# Fitting a minibinder to Csm2, one side chain at a time

How does a small protein grip a surface that is both greasy and charged? This site on the CRISPR system Cms protein Csm2, from Coprobacillaceae, mixes nonpolar and aromatic side chains on helices with lysines, arginine and glutamates, beside a highly charged loop. Covering nonpolar surface is generally favorable, while taking water away from a charge has a cost.

Target sequence: MSYMYDQKKRSSYQRKKTEEKKEINPYKPITIPLSQYFNDPIELYLPEKKAYKYAKDLLGANNHQMRKVLDGIKEAKAYVEANDFNLAKKTVFVLVAMSAYNAGREPKLKQLYYFVESVINEKSIVSKKDIITLDELFTSIIAYHKQLGGNKNA

Starting binder, 92 residues: MSELRRELREAYERYGEDHLRAGTAAVTIAARYPDQFDDDLDRDLEHLVDLLQRYLLVDDPASEEGLDVEAVAYKISFGPEAYEEWARARRR

Predicted structure:
Amino acid sequence: MSYMYDQKKRSSYQRKKTEEKKEINPYKPITIPLSQYFNDPIELYLPEKKAYKYAKDLLGANNHQMRKVLDGIKEAKAYVEANDFNLAKKTVFVLVAMSAYNAGREPKLKQLYYFVESVINEKSIVSKKDIITLDELFTSIIAYHKQLGGNKNA
Amino acid sequence: MSELRRELREAYERYGEDHLRAGTAAVTIAARYPDQFDDDLDRDLEHLVDLLQRYLLVDDPASEEGLDVEAVAYKISFGPEAYEEWARARRR
């Protein structure tokens, strides 16, 4: 029997009457500039600190999926380096939409989408510094993610 | 009218002239209703995500890319019947 968004995402019939359940992002959105919120390297990047804890939360995604998000962030950083913050900002907003779409297809990516949505919004990304912070944060998260079990011999 | 449809319409009415915001809102709202991901919606959402990425490279609402984002976001937000009428009126 099909469940909502579990393993059988496809609904063959309207008569199945899918219940409308709005999912809620468990992360509180960050509503100040990201560079101000994440301003303490000791509390962010040292072992067992915030980036490490985020990496533990995100073990549902494999390393490739984490890398795809970082690639989008790197693209935005390249626009910052080209002095085009407007395009950099739009790039990370589209990244949120891409993460949302991927999570709809693969429920194990929901936590990654929720994290991305919580750190990327109109209040958290307001200057070039915020894109740089996002890149540094996610780079550290991926390093810990590999350490914690996302890095397997192929 | 379903809650998903209502939220989609409200977001489009709020952001419709800002194609990027209208498009990204449509995708993120739909993601909150994962049991509504039938084949048609999934196809339209995949198309919209691709269009949003292409739109970034042009960043002009009057461009073909901008008009395509607007159209697909409208279709997702108001449904295929409303879209057919909307699209016909714009092809003059």

All structures and outcomes here are computed by a predictive model, not measured in an assay. Each candidate adds one binder mutation to the parent, meaning the best design so far.

## Glu46→Arg

Q: Glu46, on binder helix 3, rests against target Tyr101. Were the binder to carry arginine here, how would it fare relative to the parent?

A: Likely better, and the mutation is carried forward. Arg46 still meets Tyr101, and binder Phe37 and Asp42 now touch that ring too. Closer packing around the tyrosine may outweigh the drawback of placing a positive charge near target Arg105.

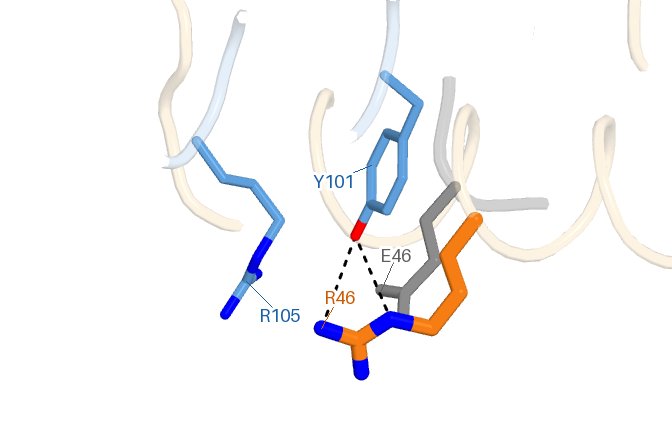
Glu46→Arg, with the old side chain in gray, the new one in orange, and target Tyr101 and Arg105 in blue. Here and below, any dashes link polar atoms that lie close in one sampled model; the text goes by what most predictions agree on, which may be fewer bonds.

## Arg21→Trp

Q: Arg21, on binder helix 2, forms a salt bridge with target Glu122. Would a tryptophan variant bind more weakly than the parent, or more strongly?

A: Far more weakly, the model predicts, so the parent stays. The salt bridge disappears, and Trp21 lies against target Phe93. A large, rigid ring may be hard to accommodate here, even with an aromatic neighbor to lean on.

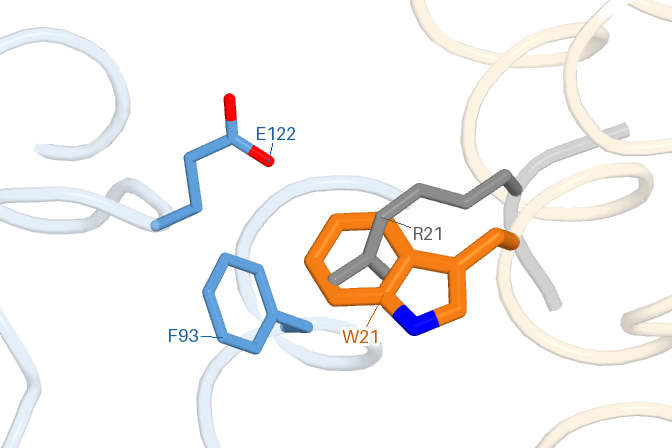
Arg21→Trp with target Phe93 and Glu122.

## Thr28→Ile

Q: Thr28, on binder helix 2, touches target Ala100. Is binding enhanced by isoleucine?

A: No, predicted binding is diminished, and threonine stays. Ile28 contacts target Val96 and Ala97 instead of Ala100. Both side chains branch close to the backbone, but isoleucine is larger and lacks the hydroxyl, so this spot may prefer something small or slightly polar.

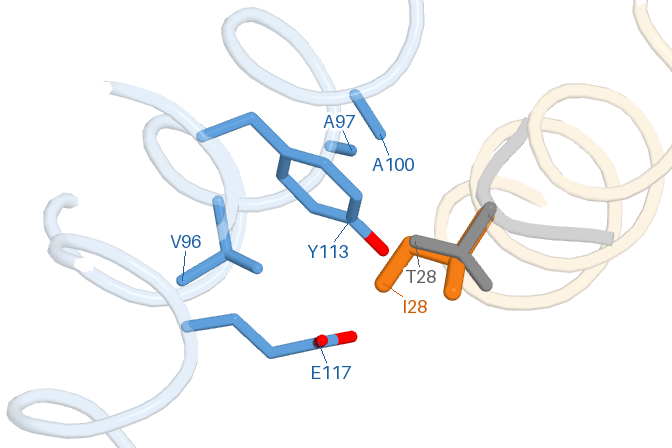
Thr28→Ile with target Val96, Ala97, Ala100, Tyr113 and Glu117.

## Tyr33→Arg

Q: Tyr33, in the loop after binder helix 2, lies against target Glu20 and Lys22. How would a candidate with arginine here fare?

A: It is predicted to do far worse than the parent and is dropped. Arg33 still touches Lys22, bringing two positive charges together. The binder shifts on the target, and its Phe37 loses contact with target Tyr101. Charge repulsion, perhaps combined with losing the aromatic ring, is a plausible cause.

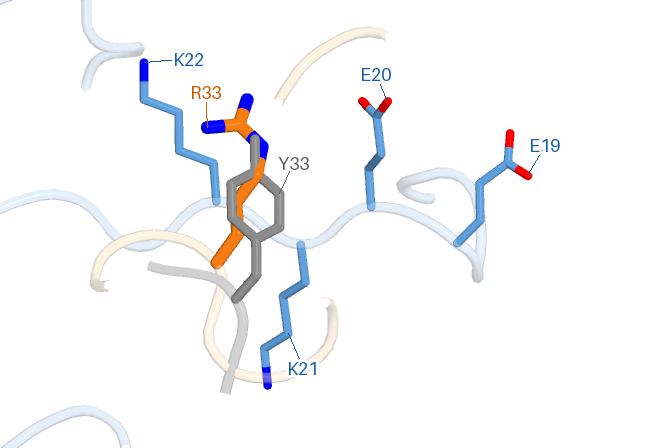
Tyr33→Arg with target Glu19, Glu20, Lys21 and Lys22.

## Asp59→Lys

Q: Asp59, in the loop after binder helix 3, sits against target Lys90 and forms a salt bridge with it. Would lysine make binding weaker or stronger?

A: Much weaker, by prediction, so aspartate stays. The model cannot place this candidate reliably on the target, leaving no new contacts to interpret. The likely trouble is that reversing the charge turns an attractive pair into a repulsive one.

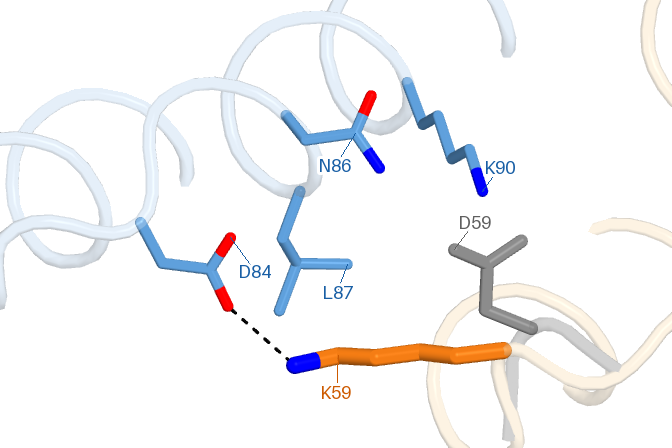
Asp59→Lys with target Asp84, Asn86, Leu87 and Lys90.

## Thr24→Ile

Q: Thr24, on binder helix 2, contacts target Val94 and Ala97. Does isoleucine enhance binding?

A: Yes, predicted binding is enhanced, and this candidate becomes the parent. Ile24 keeps both contacts and also reaches target Phe93. Elsewhere, binder Arg32 picks up target Tyr114, while binder Leu56 lets go of target Thr91. The three target residues around Ile24 are all nonpolar, so replacing a hydroxyl with hydrocarbon probably fills the space better and avoids burying a polar group.

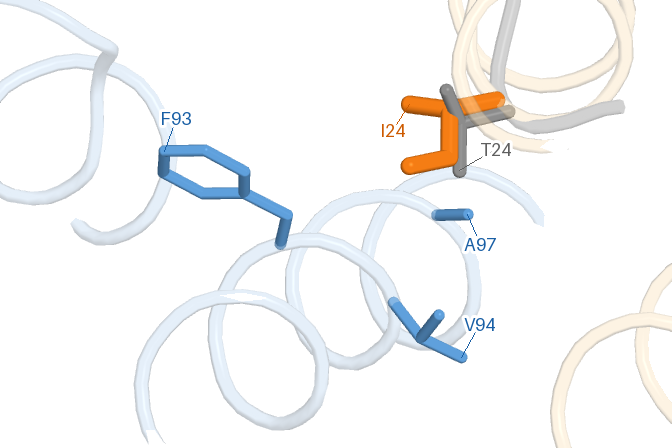
Thr24→Ile with target Phe93, Val94 and Ala97.

## Thr28→Ile alongside Ile24

Q: Binder Thr28 still touches target Ala100, now with Ile24 one helical turn away. Were this parent to carry Thr28→Ile, how would it fare?

A: Far worse, the model suggests, and threonine again stays. Ile28 only grazes target Val96, Ala97, Ala100, Tyr113 and Glu117. Binder Leu56 regains target Thr91, but binder Val27, Arg32 and Phe37 lose their respective contacts with target Ala100, Tyr114 and Arg105. The larger side chain may keep the helix from seating properly.

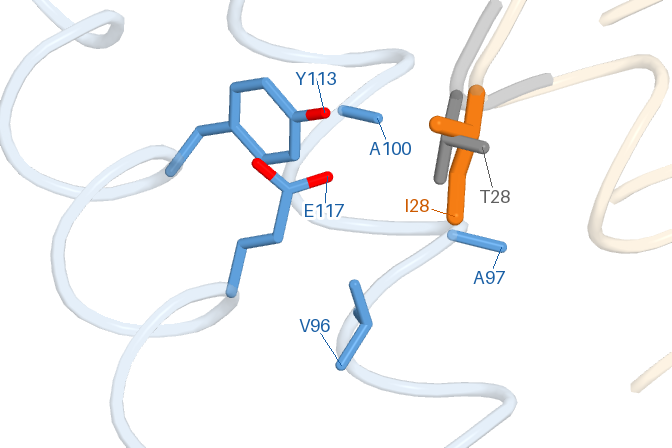
Thr28→Ile in the Ile24 parent, with target Val96, Ala97, Ala100, Tyr113 and Glu117.

## Arg91→Gly

Q: Arg91, in the binder's C-terminal tail, makes no lasting contact with the target. Would the glycine variant bind more weakly or more strongly?

A: Probably neither: the predictions are roughly equal, and the parent stays. Gly91 has no steady partner either, which likely explains the indifference. Binder Arg32 loses a hydrogen bond to the backbone of target Glu23 and comes near the positive charge of target Lys22, with no evident net effect.

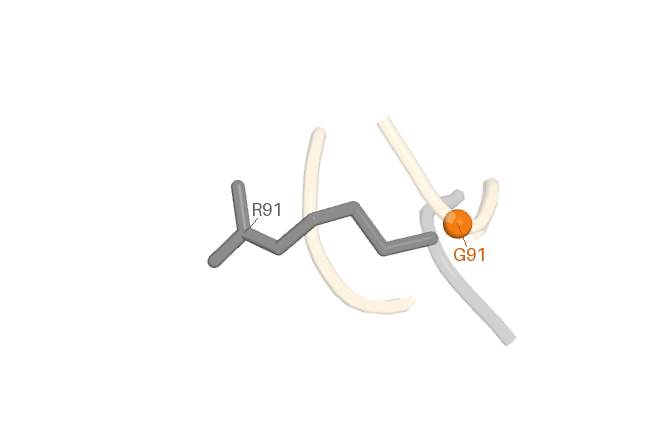
Arg91→Gly, with no target residue close enough to be drawn.

## Arg21→Gly

Q: Binder Arg21 still pairs with target Glu122 from helix 2. Is binding enhanced by glycine here?

A: No, it is essentially unaltered in the model, and arginine stays. Gly21 makes no persistent target contact, and binder Arg32 loses a hydrogen bond to the backbone of target Glu23. The salt bridge therefore looks dispensable, which suggests that tryptophan's earlier penalty comes from its bulk, although the two candidates have different parents.

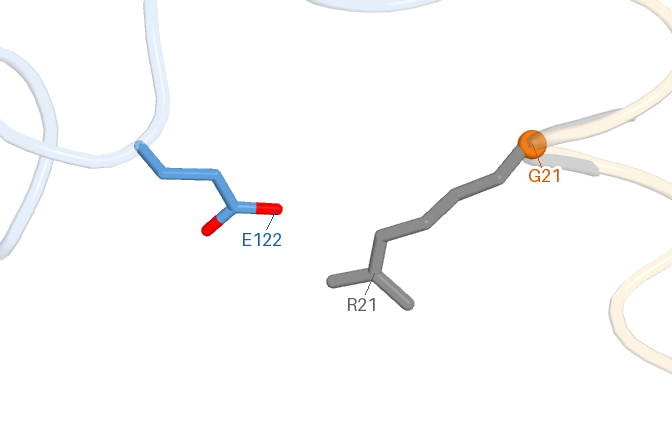
Arg21→Gly with target Glu122.

## Phe37→Trp

Q: Phe37, in the loop between binder helices 2 and 3, rests on target Tyr101, Gly104 and Arg105. How would tryptophan fare relative to the parent?

A: It is expected to do better, and it is carried forward. Trp37 touches the same three residues. Binder Thr28 loses target Ala100, and binder Arg46 moves near target Arg105. With no new partner to explain the gain, one possibility is that the broader ring covers more of the surface left open by the target's glycine.

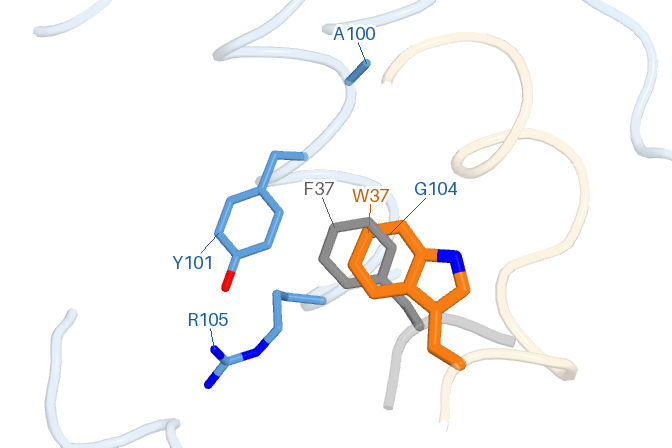
Phe37→Trp with target Ala100, Tyr101, Gly104 and Arg105.

## Pro34→Val

Q: Pro34, in the same binder loop, touches target Glu23. Would valine weaken binding or strengthen it?

A: Probably neither, as predicted binding is about level, so proline stays. Val34 contacts target Gly104 instead. Binder Val27 loses target Ala100, while binder Arg46 moves away from target Arg105. These exchanges may cancel, and the loop does not appear to need proline's rigidity.

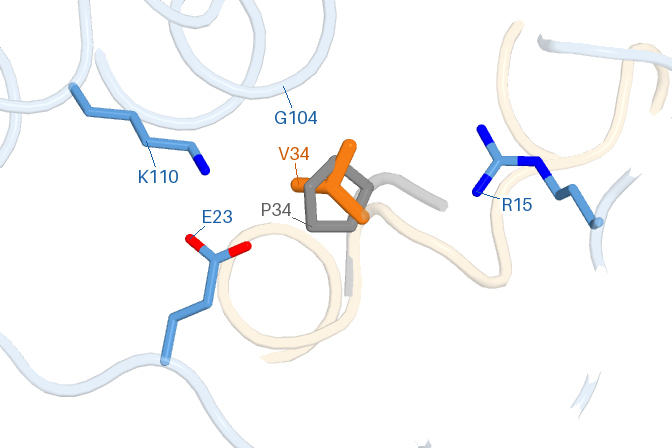
Pro34→Val with target Arg15, Glu23, Gly104 and Lys110.

## Tyr33→Trp

Q: In this parent, the binder's loop residue Tyr33 lies along target Lys21 and Lys22. Does tryptophan enhance binding?

A: No, computed binding is essentially unchanged, and tyrosine stays. Trp33 keeps both lysines and adds target Glu20. Either ring can plausibly lie against the lysines' hydrocarbon stems without the repulsion that arginine brings.

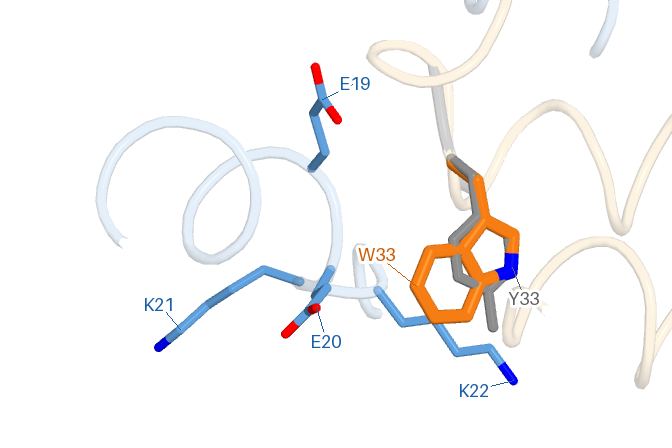
Tyr33→Trp with target Glu19, Glu20, Lys21 and Lys22.

## Arg32→Lys

Q: Arg32, on binder helix 2, touches target Lys22 and shares a backbone-to-backbone hydrogen bond with target Glu23. Were it lysine, how would the binder fare?

A: Likely on par with the parent, which is retained. Lys32 preserves both interactions, though its charge sits near that of Lys22. The tolerance may reflect the fact that a bond between backbones needs no particular side chain.

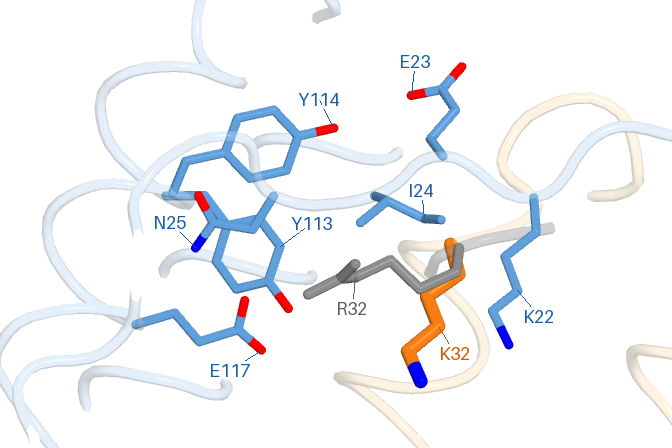
Arg32→Lys with nearby target residues, including Lys22, Glu23, Tyr114 and Glu117.

## Leu52→Met

Q: Leu52, on binder helix 3, meets target Val94. Would a methionine variant bind more weakly or more strongly?

A: About equally, the model predicts, so leucine stays. Met52 keeps the contact, and binder Leu20 now reaches Val94 too. The two side chains are nonpolar and similar in size, so they probably do the same job.

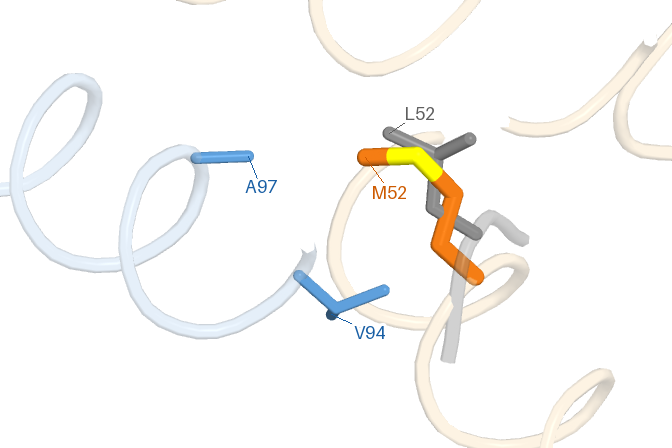
Leu52→Met with target Val94 and Ala97.

## Asp42→Asn

Q: Asp42, on binder helix 3, touches target Tyr101 and Arg105, with a hydrogen bond to the first and a salt bridge to the second. Is binding enhanced by asparagine?

A: No, modelled binding is essentially unaltered, and aspartate stays. Asn42 gives up the salt bridge and the packing against Tyr101, but keeps the hydrogen bond and still touches Arg105. The negative charge itself seems to add little.

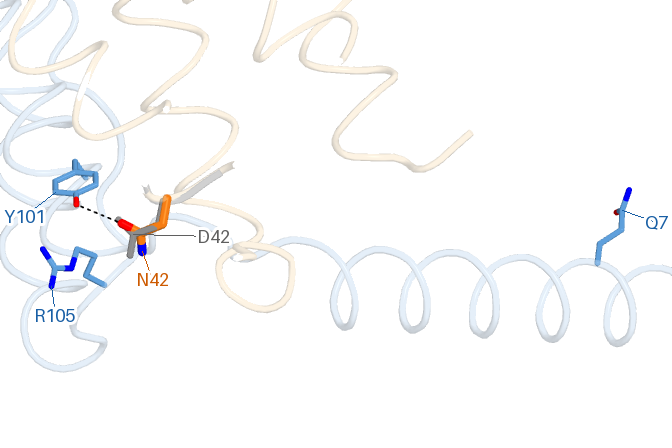
Asp42→Asn with target Gln7, Tyr101 and Arg105.

## Arg46→Trp

Q: Arg46, on binder helix 3, lies against target Tyr101, near the like charge of target Arg105. How would a binder with tryptophan here fare?

A: Likely on par with the parent, so arginine stays. Trp46 keeps the tyrosine contact and removes the pairing of like charges, while binder Asp59 loses its packing against target Lys90. Since a neutral ring does as well as arginine, the earlier gain over glutamate may come from a larger packing surface or from shedding the negative charge.

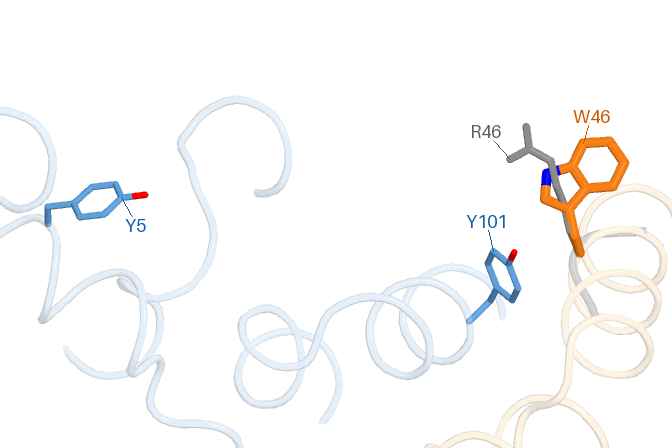
Arg46→Trp with target Tyr5 and Tyr101.

## Glu46→Arg, Thr24→Ile and Phe37→Trp together

The best design carries these three mutations. It is predicted to bind far better than the starting binder, and its interface is modelled with confidence.

Final sequence: MSELRRELREAYERYGEDHLRAGIAAVTIAARYPDQWDDDLDRDLRHLVDLLQRYLLVDDPASEEGLDVEAVAYKISFGPEAYEEWARARRR

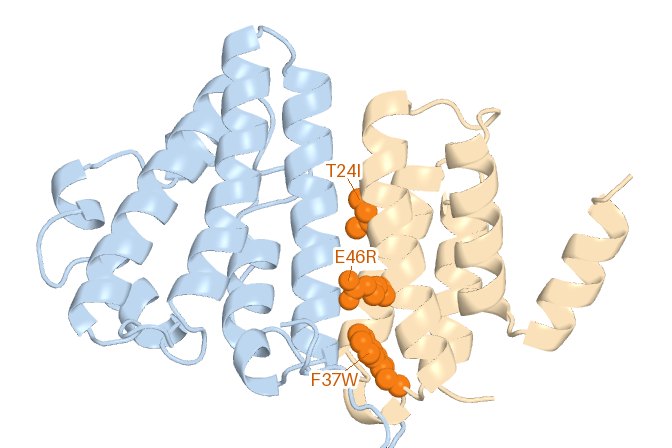
The final complex, with the target in pale blue, the binder in pale orange, and binder Ile24, Trp37 and Arg46 as orange spheres.

## What Csm2 wants from a binder

The predictions favor well-fitted packing along the target helix that runs through Phe93, Val94, Ala97 and Tyr101. On the binder, that means nonpolar isoleucine at 24, a broad tryptophan at 37, and arginine or tryptophan rather than glutamate at 46. Leucine and methionine both serve at 52. Binder Val27, Leu45, Val49 and Leu56 also line this face, though no candidate varies them.

Around that core, the predictions favor an aromatic ring at binder position 33, small threonine at 28, and aspartate at 59, opposite target Lys90. Salt bridges appear unequal in value, since those made by binder Arg21 and Asp42 can each go at little predicted cost. Binder positions 32, 34 and 91 also tolerate the replacements tried.

The changes to avoid, by prediction, are tryptophan at binder position 21, isoleucine at 28, and a positive charge at 33 or 59, where the target presents lysines of its own.